A phenylalanine stands on a strand of the target, the preprotein translocase subunit SecB from Streptococcus, where a strand and two helices of a 94-residue minibinder converge on it. Every structure here is a computed model, and every verdict on binding rests on prediction, not measurement.

Target sequence: MDKPVISLEKYEVDKINFSRTLTNEDKENGEAFDVSFSGGLTEDEKNGKVTISVTCIDKETFRKATVTVSGYFLINDTENIKEFLIVNGSAIIFPYVRSILSMVTSFDSETALLIPTVNILDIMKDKSEPK

Starting binder: EEFIFKFRYHAKDGLVVVIDFAQRLLGRFAEDGDRVNPEDLEIILAFLKALLSILKAKIKDEGEDDEEYEELIEMLEEMIKKLRKLIEERRRRR

Structure prediction before any mutation:
Amino acid sequence: MDKPVISLEKYEVDKINFSRTLTNEDKENGEAFDVSFSGGLTEDEKNGKVTISVTCIDKETFRKATVTVSGYFLINDTENIKEFLIVNGSAIIFPYVRSILSMVTSFDSETALLIPTVNILDIMKDKSEPK
Amino acid sequence: EEFIFKFRYHAKDGLVVVIDFAQRLLGRFAEDGDRVNPEDLEIILAFLKALLSILKAKIKDEGEDDEEYEELIEMLEEMIKKLRKLIEERRRRR
């Protein structure tokens, strides 16, 4: 059985921030979700890193949350490795970011903030489409 | 230990790059589908669906950026359709 192109060795939660204080900038110009991707490869391209940071702002409850997670990957195949790391690496660690954001915003009595997924929205929308 | 190739993408720029790279990978997977583990394809599919949801939420909240986000949405929807077919084909062969 062939090994995957990349495999997750570990992940680290770099940052969890939760606040009920919004700046004026957040109130006026803040977006519900803001996502960033970063990372890198070692010189020998045997190890890779992907970092995803999501900031979520809910103006109705005056909540702001930021979650940053880094994944560290073993590289088993060098073909198209930059594209594969960025796409598959992000895809592998994204659920951790989503889960942590939901958890952090669910500790009090407010409704948790969820990063939307097409699966949830598709289920609601696809109710009218035959399968 | 030291990462010498580095990337950093924010907001729309990050979405454009990730979607472009995904499109390139899917094109290569279609030509040589035996090289990619079906589990990796499912993970990518879930991720593309998440990106699509984020883009649709951003269009709902934003005005003038709708044209660029709409183009990205169309690209994602087309990629998701192609990826579902590829996954189905790989399941039939196994």

That phenylalanine is the target's F37. The binder's strand pairs with the target's backbone from V35 to L41, while its first two helices lie against a helical surface running from the target's K82 to F94. Each trial makes replacements in the parent, the best design so far, and is compared with it.

## Trial 1: Two basic residues

Would the R35Q+K49E variant be expected to bind more weakly than the parent, or more strongly?

Prediction: More weakly, most likely. The binder's loop residue R35 forms salt bridges with the target's D77 and E79, which neutral glutamine cannot keep. Binder K49, on helix 2, rests against target V118, while glutamate finds no lasting partner. Either loss could matter, and the parent stays.

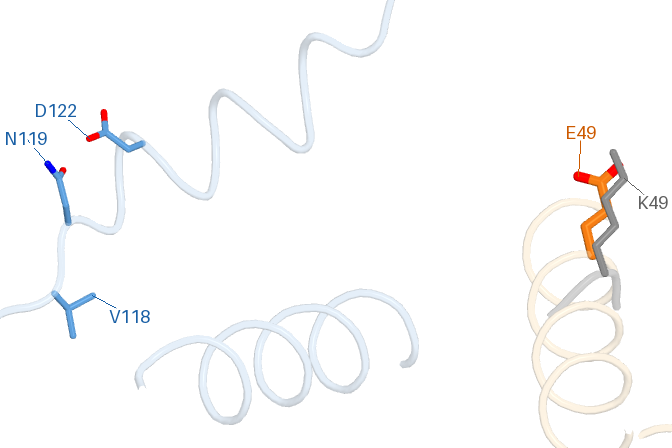
K49E near target V118, N119 and D122, with the old side chain gray, the new one orange and target residues blue, as in all the close-ups. Each close-up shows one of several predicted models, with close polar atoms joined by dashes; the description keeps to bonds found in a majority of the models.

## Trial 2: A ring on helix 1

Does F21M weaken or strengthen the binder's modelled grip?

Prediction: It strengthens it. Methionine touches target E83 and I86 just as phenylalanine does, and binder V36 gains contact with target F84. A flexible, nonpolar chain may settle against this helix more easily than a rigid ring, though the contacts barely distinguish them. F21M is carried forward.

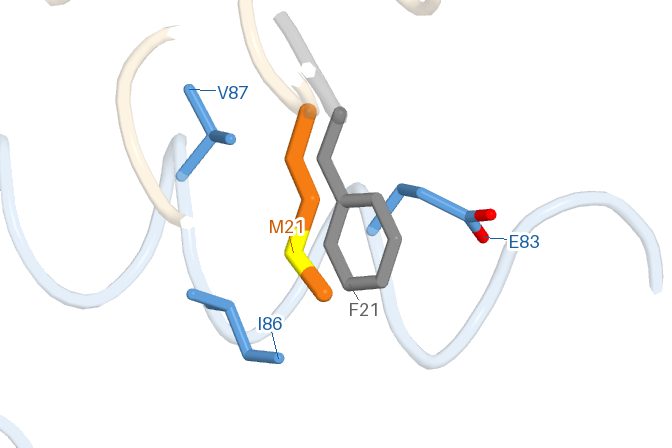
F21M beside target E83, I86 and V87.

## Trial 3: Between strand and helix

Which better describes A11H+L15S in the model: a stronger binder than the parent, or a weaker one?

Prediction: A much weaker one, with no reliable placement on the target. In the parent, binder A11 makes a backbone hydrogen bond to target V35, and L15 on helix 1 grazes target F37. Histidine adds bulk and serine removes nonpolar surface, but neither can be singled out. Both are dropped.

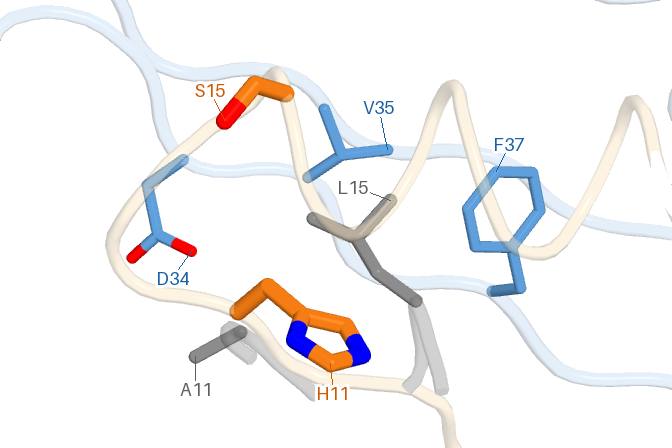
A11H and L15S with target D34, V35 and F37.

## Trial 4: Along helix 2

Is predicted binding preserved, improved or reduced following F47Y+L52E?

Prediction: Sharply reduced. Binder F47 nestles among target F37, S90, A91 and F94. Tyrosine keeps the helical contacts but loses F37, and binder A57 parts from target F33. Binder position 52 has no stable contact before or after. A hydroxyl may be costly in this largely nonpolar pocket, although the glutamate could contribute. The parent stays.

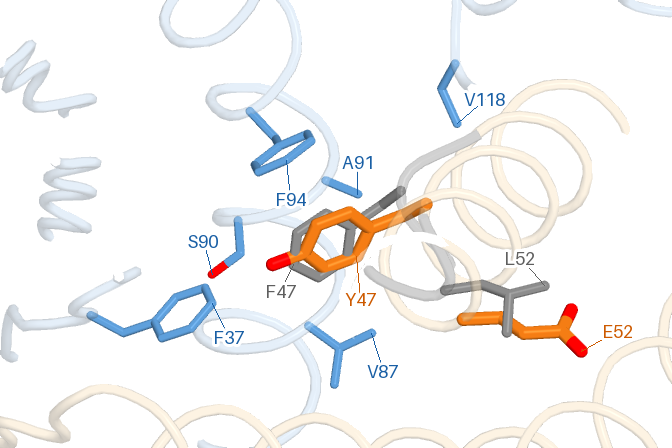
F47Y and L52E with target F37, V87, S90, A91, F94 and V118.

## Trial 5: Similar side chains

True or false: F5I+L52I+K58R+Y69L makes the binder weaker in the model.

Prediction: True, and by a wide margin, leaving no dependable complex. The parent's F5 pairs with the backbone of target L41 and leans on L41 and K82. Its K58 forms a salt bridge with target E31 and a hydrogen bond to the F33 backbone, while L52 and Y69 contribute little contact. Even mild replacements may add up to a poor fit, and none is kept.

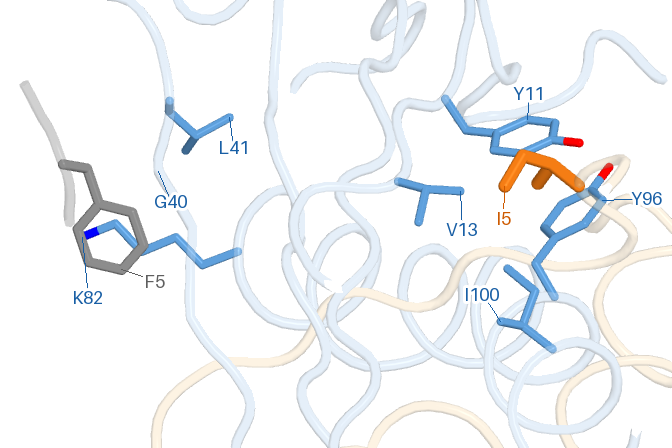
F5I, laid onto the parent's pose, with target residues including G40, L41 and K82.

## Trial 6: Aromatic positions

Is F3L+Y9F+H10Q+F47I likely to make the binder stickier toward the target?

Prediction: No, likely far less sticky, and the model cannot place it with confidence. The parent's F3 spreads over target G40, L41, T42, G48, K49 and Y72. Its Y9 pairs with target F37 and touches I86, its H10 hydrogen-bonds to D34, and its F47 fills the pocket beside F37. Losing broad rings at 3 and 47 is a plausible cause, but is not isolated. The parent stays.

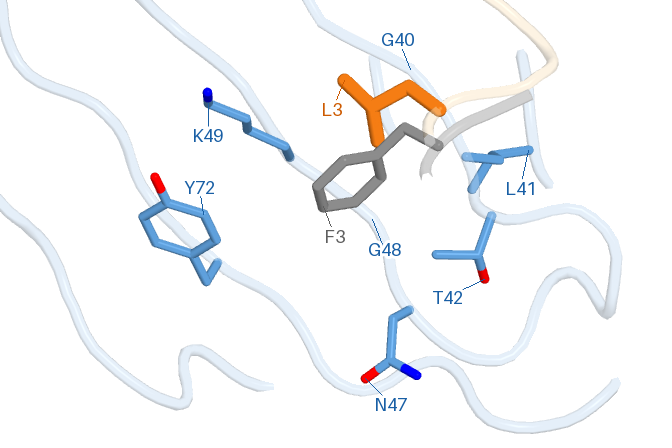
F3L among target G40, L41, T42, N47, G48, K49 and Y72.

## Trial 7: Late in helix 2

Would the K58N+D61V variant be expected to bind more weakly than the parent, or more strongly?

Prediction: Much more strongly. Binder N58 trades lysine's salt bridge with target E31 for a hydrogen bond and close contact, keeps the bond to the F33 backbone and adds one to the A32 backbone. Binder V61 gives up aspartate's bond to A32 and only brushes the target.

A short amide seems well suited to this exposed backbone, and removing an acid near target E31 may also help. The pair shares the credit and is carried forward.

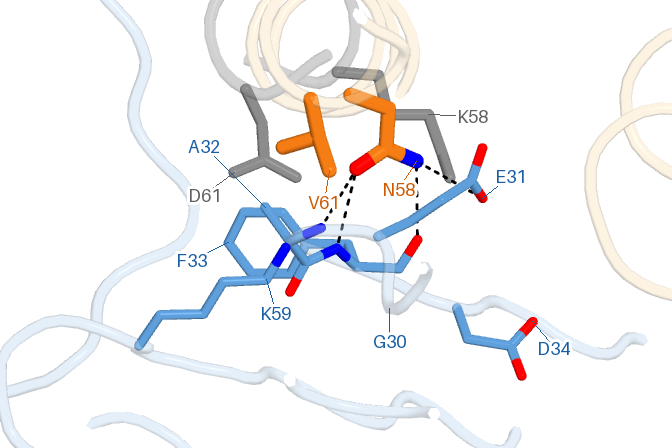
K58N and D61V with target G30, E31, A32, F33, D34 and K59.

## Trial 8: The pairing strand

Does I4V+F7L weaken or strengthen the modelled grip?

Prediction: It weakens it. Binder V4 keeps isoleucine's contacts with target L41 and E43. Binder F7 lies across target F37, S38, G39 and G40 and reaches I86, whereas leucine retains only I86 and the backbone bond to G39. Glycines leave an open surface that a flat ring probably covers better. The parent stays.

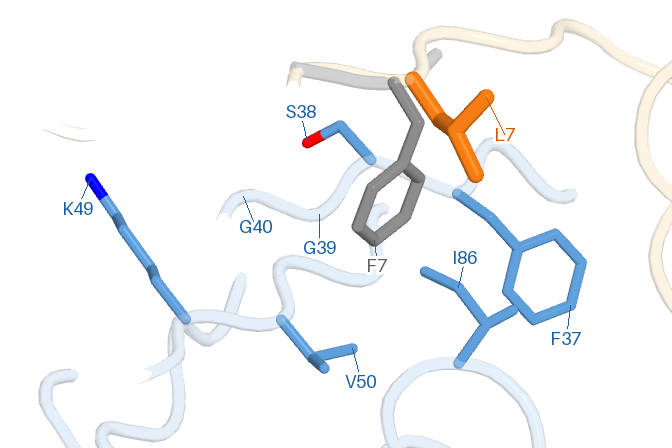
F7L with target F37, S38, G39, G40, K49, V50 and I86.

## Trial 9: Leucine and glycine

Which better describes F7L+A57G in the model: a stronger binder than the parent, or a weaker one?

Prediction: A far weaker one. Binder L7 again uncovers the target strand, and glycine at 57 removes the methyl group that meets target F33. The steeper fall than in trial 8 suggests that A57 matters, through that contact or by steadying helix 2. Neither replacement is kept.

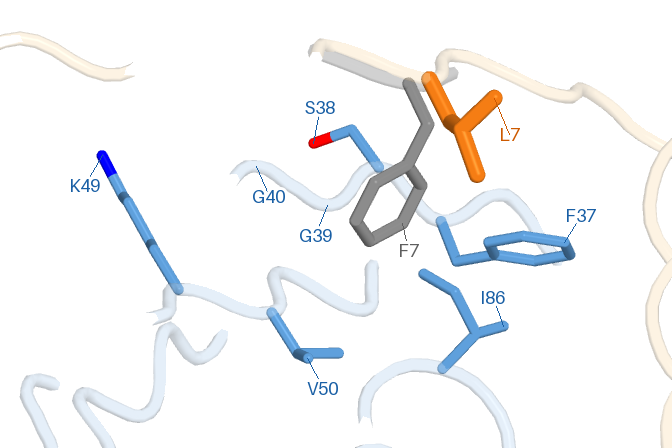
F7L beside the target's F37 to G40, K49, V50 and I86.

## Trial 10: Scattered positions

Is predicted binding preserved, improved or reduced following K6M+A11F+M21E+Y69F?

Prediction: Greatly reduced. Binder E21 keeps methionine's contacts but brings a negative charge close to target E83, which probably repels it. Binder F69, on helix 3, lacks the hydroxyl that now bonds to target E31. Positions 6 and 11 keep their contacts, while binder L15 and V18 lose target F37. The blame cannot be divided, and the parent stays.

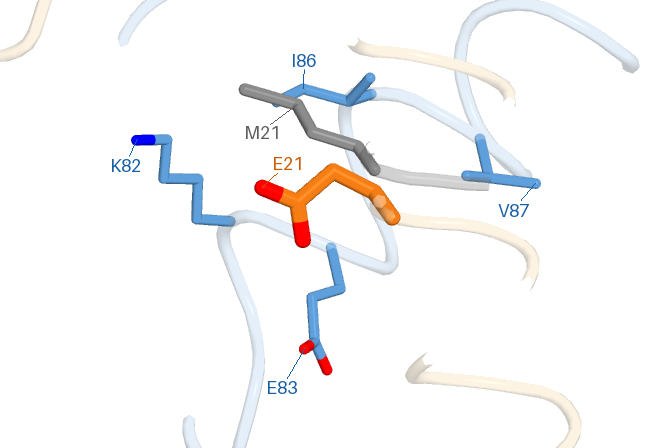
M21E with target K82, E83, I86 and V87.

## Trial 11: Helices 2 and 3

True or false: I44M+A46W+F47Y+Y69H makes the binder weaker in the model.

Prediction: True, much weaker. Binder M44 shifts contact from target N88 to V87, W46 newly reaches F94 and P95, and Y47 keeps all of phenylalanine's neighbors. Binder H69 loses the bond to target E31. That loss or a buried hydroxyl at 47 may outweigh the added contact. The variant is dropped.

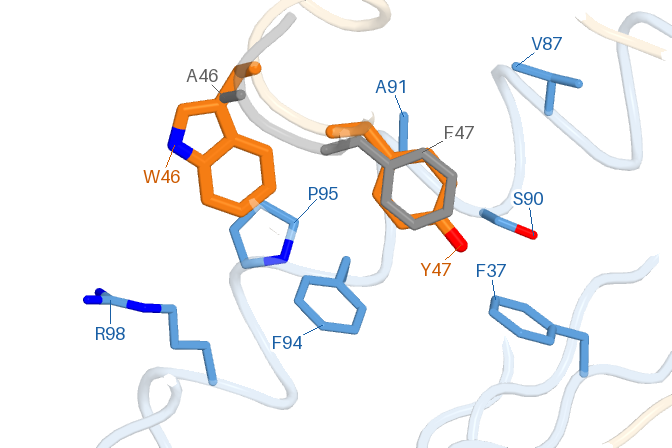
F47Y and A46W with target F37, V87, S90, A91, F94, P95 and R98.

## Trial 12: Across the interface

Is F7E+L25V+I43A+N58A likely to make the binder stickier?

Prediction: No, likely much less sticky. Binder E7 keeps only its backbone bond to target G39, and A58 cannot make asparagine's hydrogen bonds to the target loop. Binder A43 withdraws from target A91 and I92, while V25 still meets F84 and V87. The losses at 7 and 58 look the likeliest causes. The parent stays.

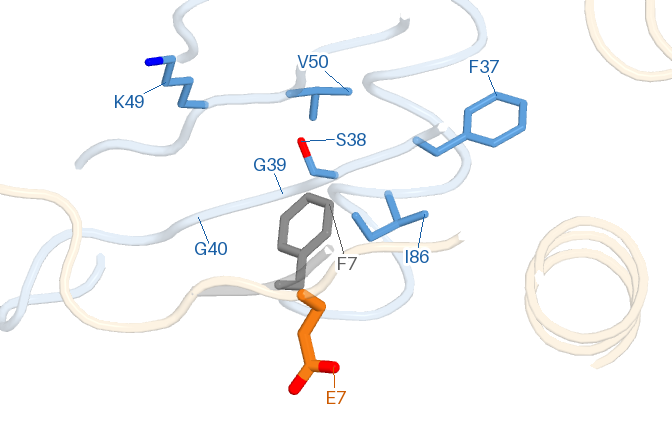
F7E with target F37, S38, G39, G40, K49, V50 and I86.

## Trial 13: Moving the rings

Would the I4Y+F7N+R8Y+F47A variant be expected to bind more weakly than the parent, or more strongly?

Prediction: Far more weakly, with no trustworthy bound arrangement. The parent's F7 and F47 both touch target F37, and their smaller replacements probably leave gaps. Tyrosines at 4 and 8, where the parent meets target E43 and S38, do not appear to compensate. Nothing is carried forward.

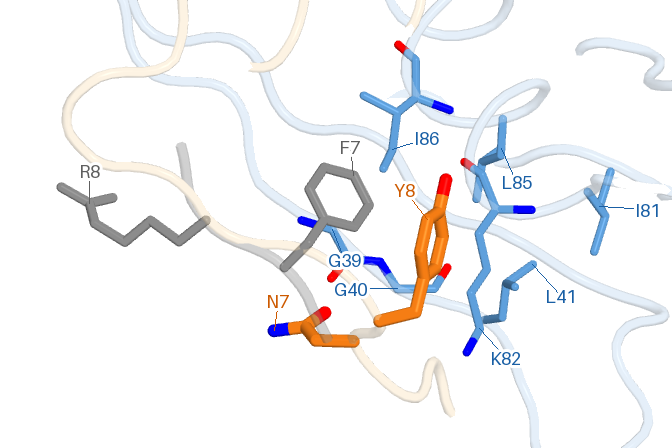
F7N and R8Y, laid onto the parent's pose, with target G39, G40, L41, I81, K82, L85 and I86.

## Trial 14: Larger and smaller

Does F7W+Y9R+R28V+A50G weaken or strengthen the modelled grip?

Prediction: It weakens it greatly, and the binder shifts on the target. Binder W7 keeps target S38 and I86 but covers less of the strand. Binder R9 loses target I86, V28 loses a faint touch on N80, and G50 loses F94. Binder I54 also leaves target F94 and I115. Tryptophan may be too large here, though any of these replacements could drive the shift. The parent stays.

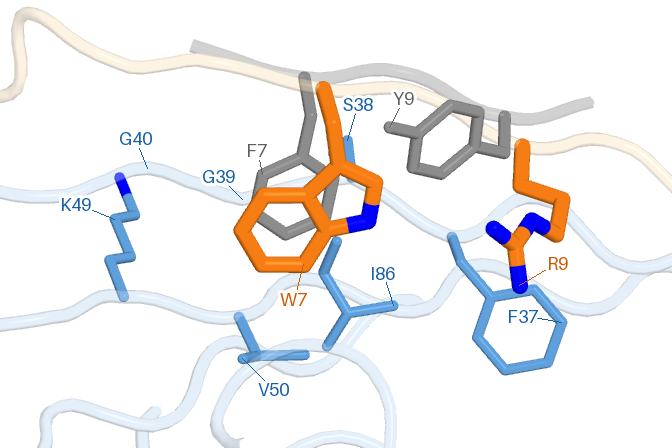
F7W and Y9R with target F37, S38, G39, G40, K49, V50 and I86.

## Trial 15: Nonpolar side chains

Which better describes L25A+F47V in the model: a stronger binder than the parent, or a weaker one?

Prediction: A much weaker one, whose position on the target is unresolved. The parent's L25 covers target F84 and V87, and its F47 sits between F37 and F94. Both replacements remain nonpolar but are presumably too short to fill those spaces, and both are dropped.

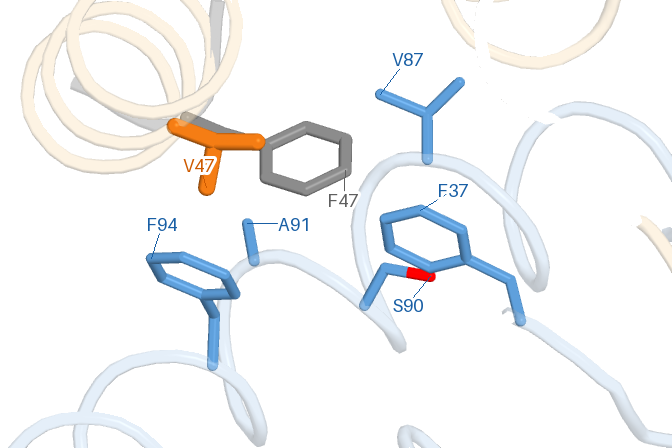
F47V with target F37, V87, S90, A91 and F94.

## Trial 16: Hydroxyl groups

Is predicted binding preserved, improved or reduced following E2T+V18S?

Prediction: Heavily reduced. Binder position 2 only skims target L41 to E43 either way. Binder V18, on helix 1, presses against target F37, but serine hardly reaches it, and binder L15 loses F37 too. A small polar group in this nonpolar patch is the likelier cause. The parent stays.

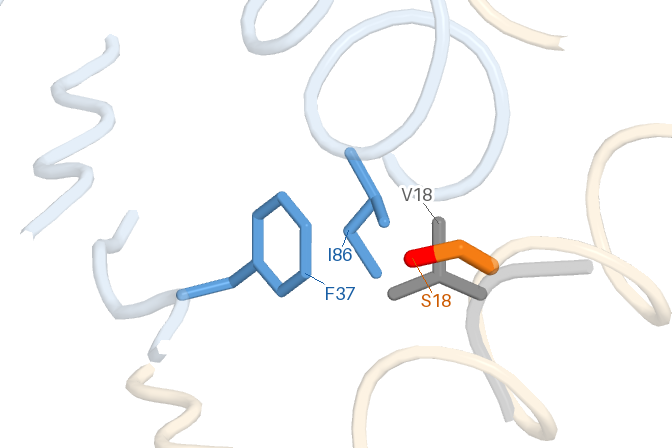
V18S beside target F37 and I86.

## Trial 17: Size and charge

True or false: R8H+V18M+E31R+I43N makes the binder weaker in the model.

Prediction: False, it becomes stronger. Binder M18 keeps target F37 and extends to I86 and V87. Binder H8 still meets target S38, the binder's own position 31 has no steady contact before or after, and N43 largely releases target A91 and I92.

Better filling at 18 is an appealing explanation, consistent with the serine result, but no variant isolates it. All four replacements are carried forward.

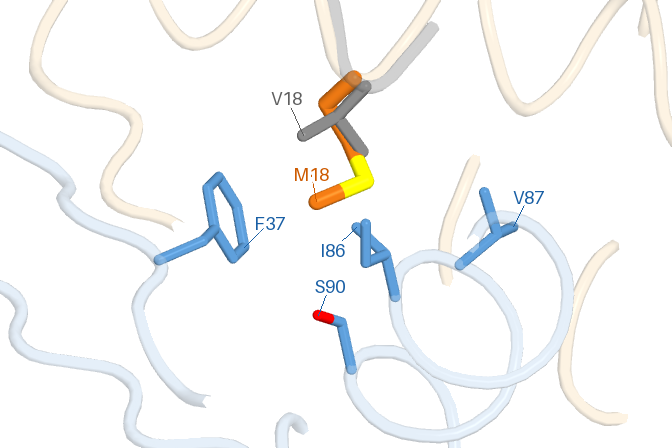
V18M with target F37, I86, V87 and S90.

## Trial 18: A strand lysine

Is K6V likely to make the binder stickier?

Prediction: No, likely unchanged. Lysine and valine at binder position 6 both just skim target G39 and G40, so this side chain seems to contribute little. The parent stays.

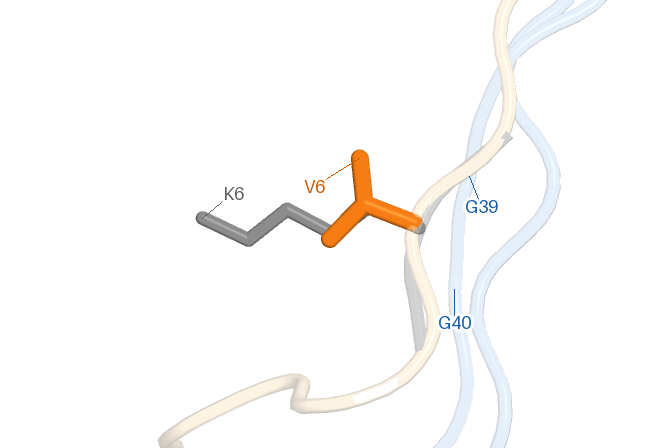
K6V near target G39 and G40.

## What the target asks of a binder

The best design comes from trial 17. It carries R8H+V18M+F21M+E31R+I43N+K58N+D61V and is predicted to bind far better than the starting binder, with a confidently modelled interface.

Final binder: EEFIFKFHYHAKDGLVVMIDMAQRLLGRFARDGDRVNPEDLENILAFLKALLSILKANIKVEGEDDEEYEELIEMLEEMIKKLRKLIEERRRRR

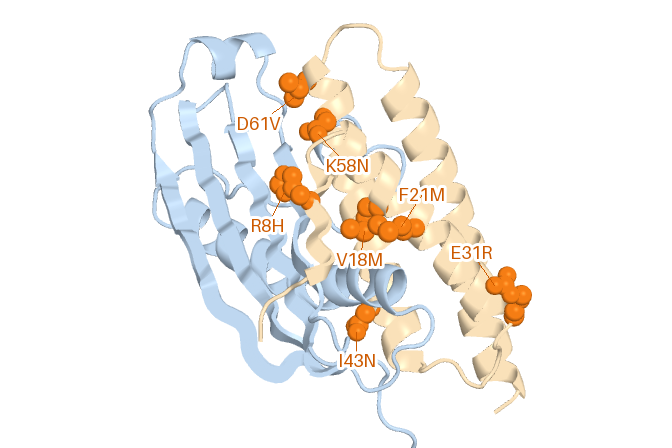
The final complex, with the target pale blue, the binder pale orange and side chains that differ from the start shown as orange spheres.

The predictions favor a strand paired with the target's V35 to L41, bearing phenylalanines at binder positions 3, 5 and 7, and another phenylalanine at 47 between target F37 and F94. Every variant that alters one of these rings fares worse, though each also carries other replacements.

On helix 1, they favor flexible nonpolar chains: methionine at 21 against target E83 and I86, the only gain traced to a single replacement, and probably methionine at 18 against F37, I86 and V87. At the target's E31 to F33, they favor binder A57 for nonpolar contact, N58 (introduced with V61) for backbone hydrogen bonds, and the Y69 hydroxyl. Position 6 tolerates valine.

The predictions argue against an acid facing target E83, small or polar side chains around target F37, and glycine where helix 2 meets the target.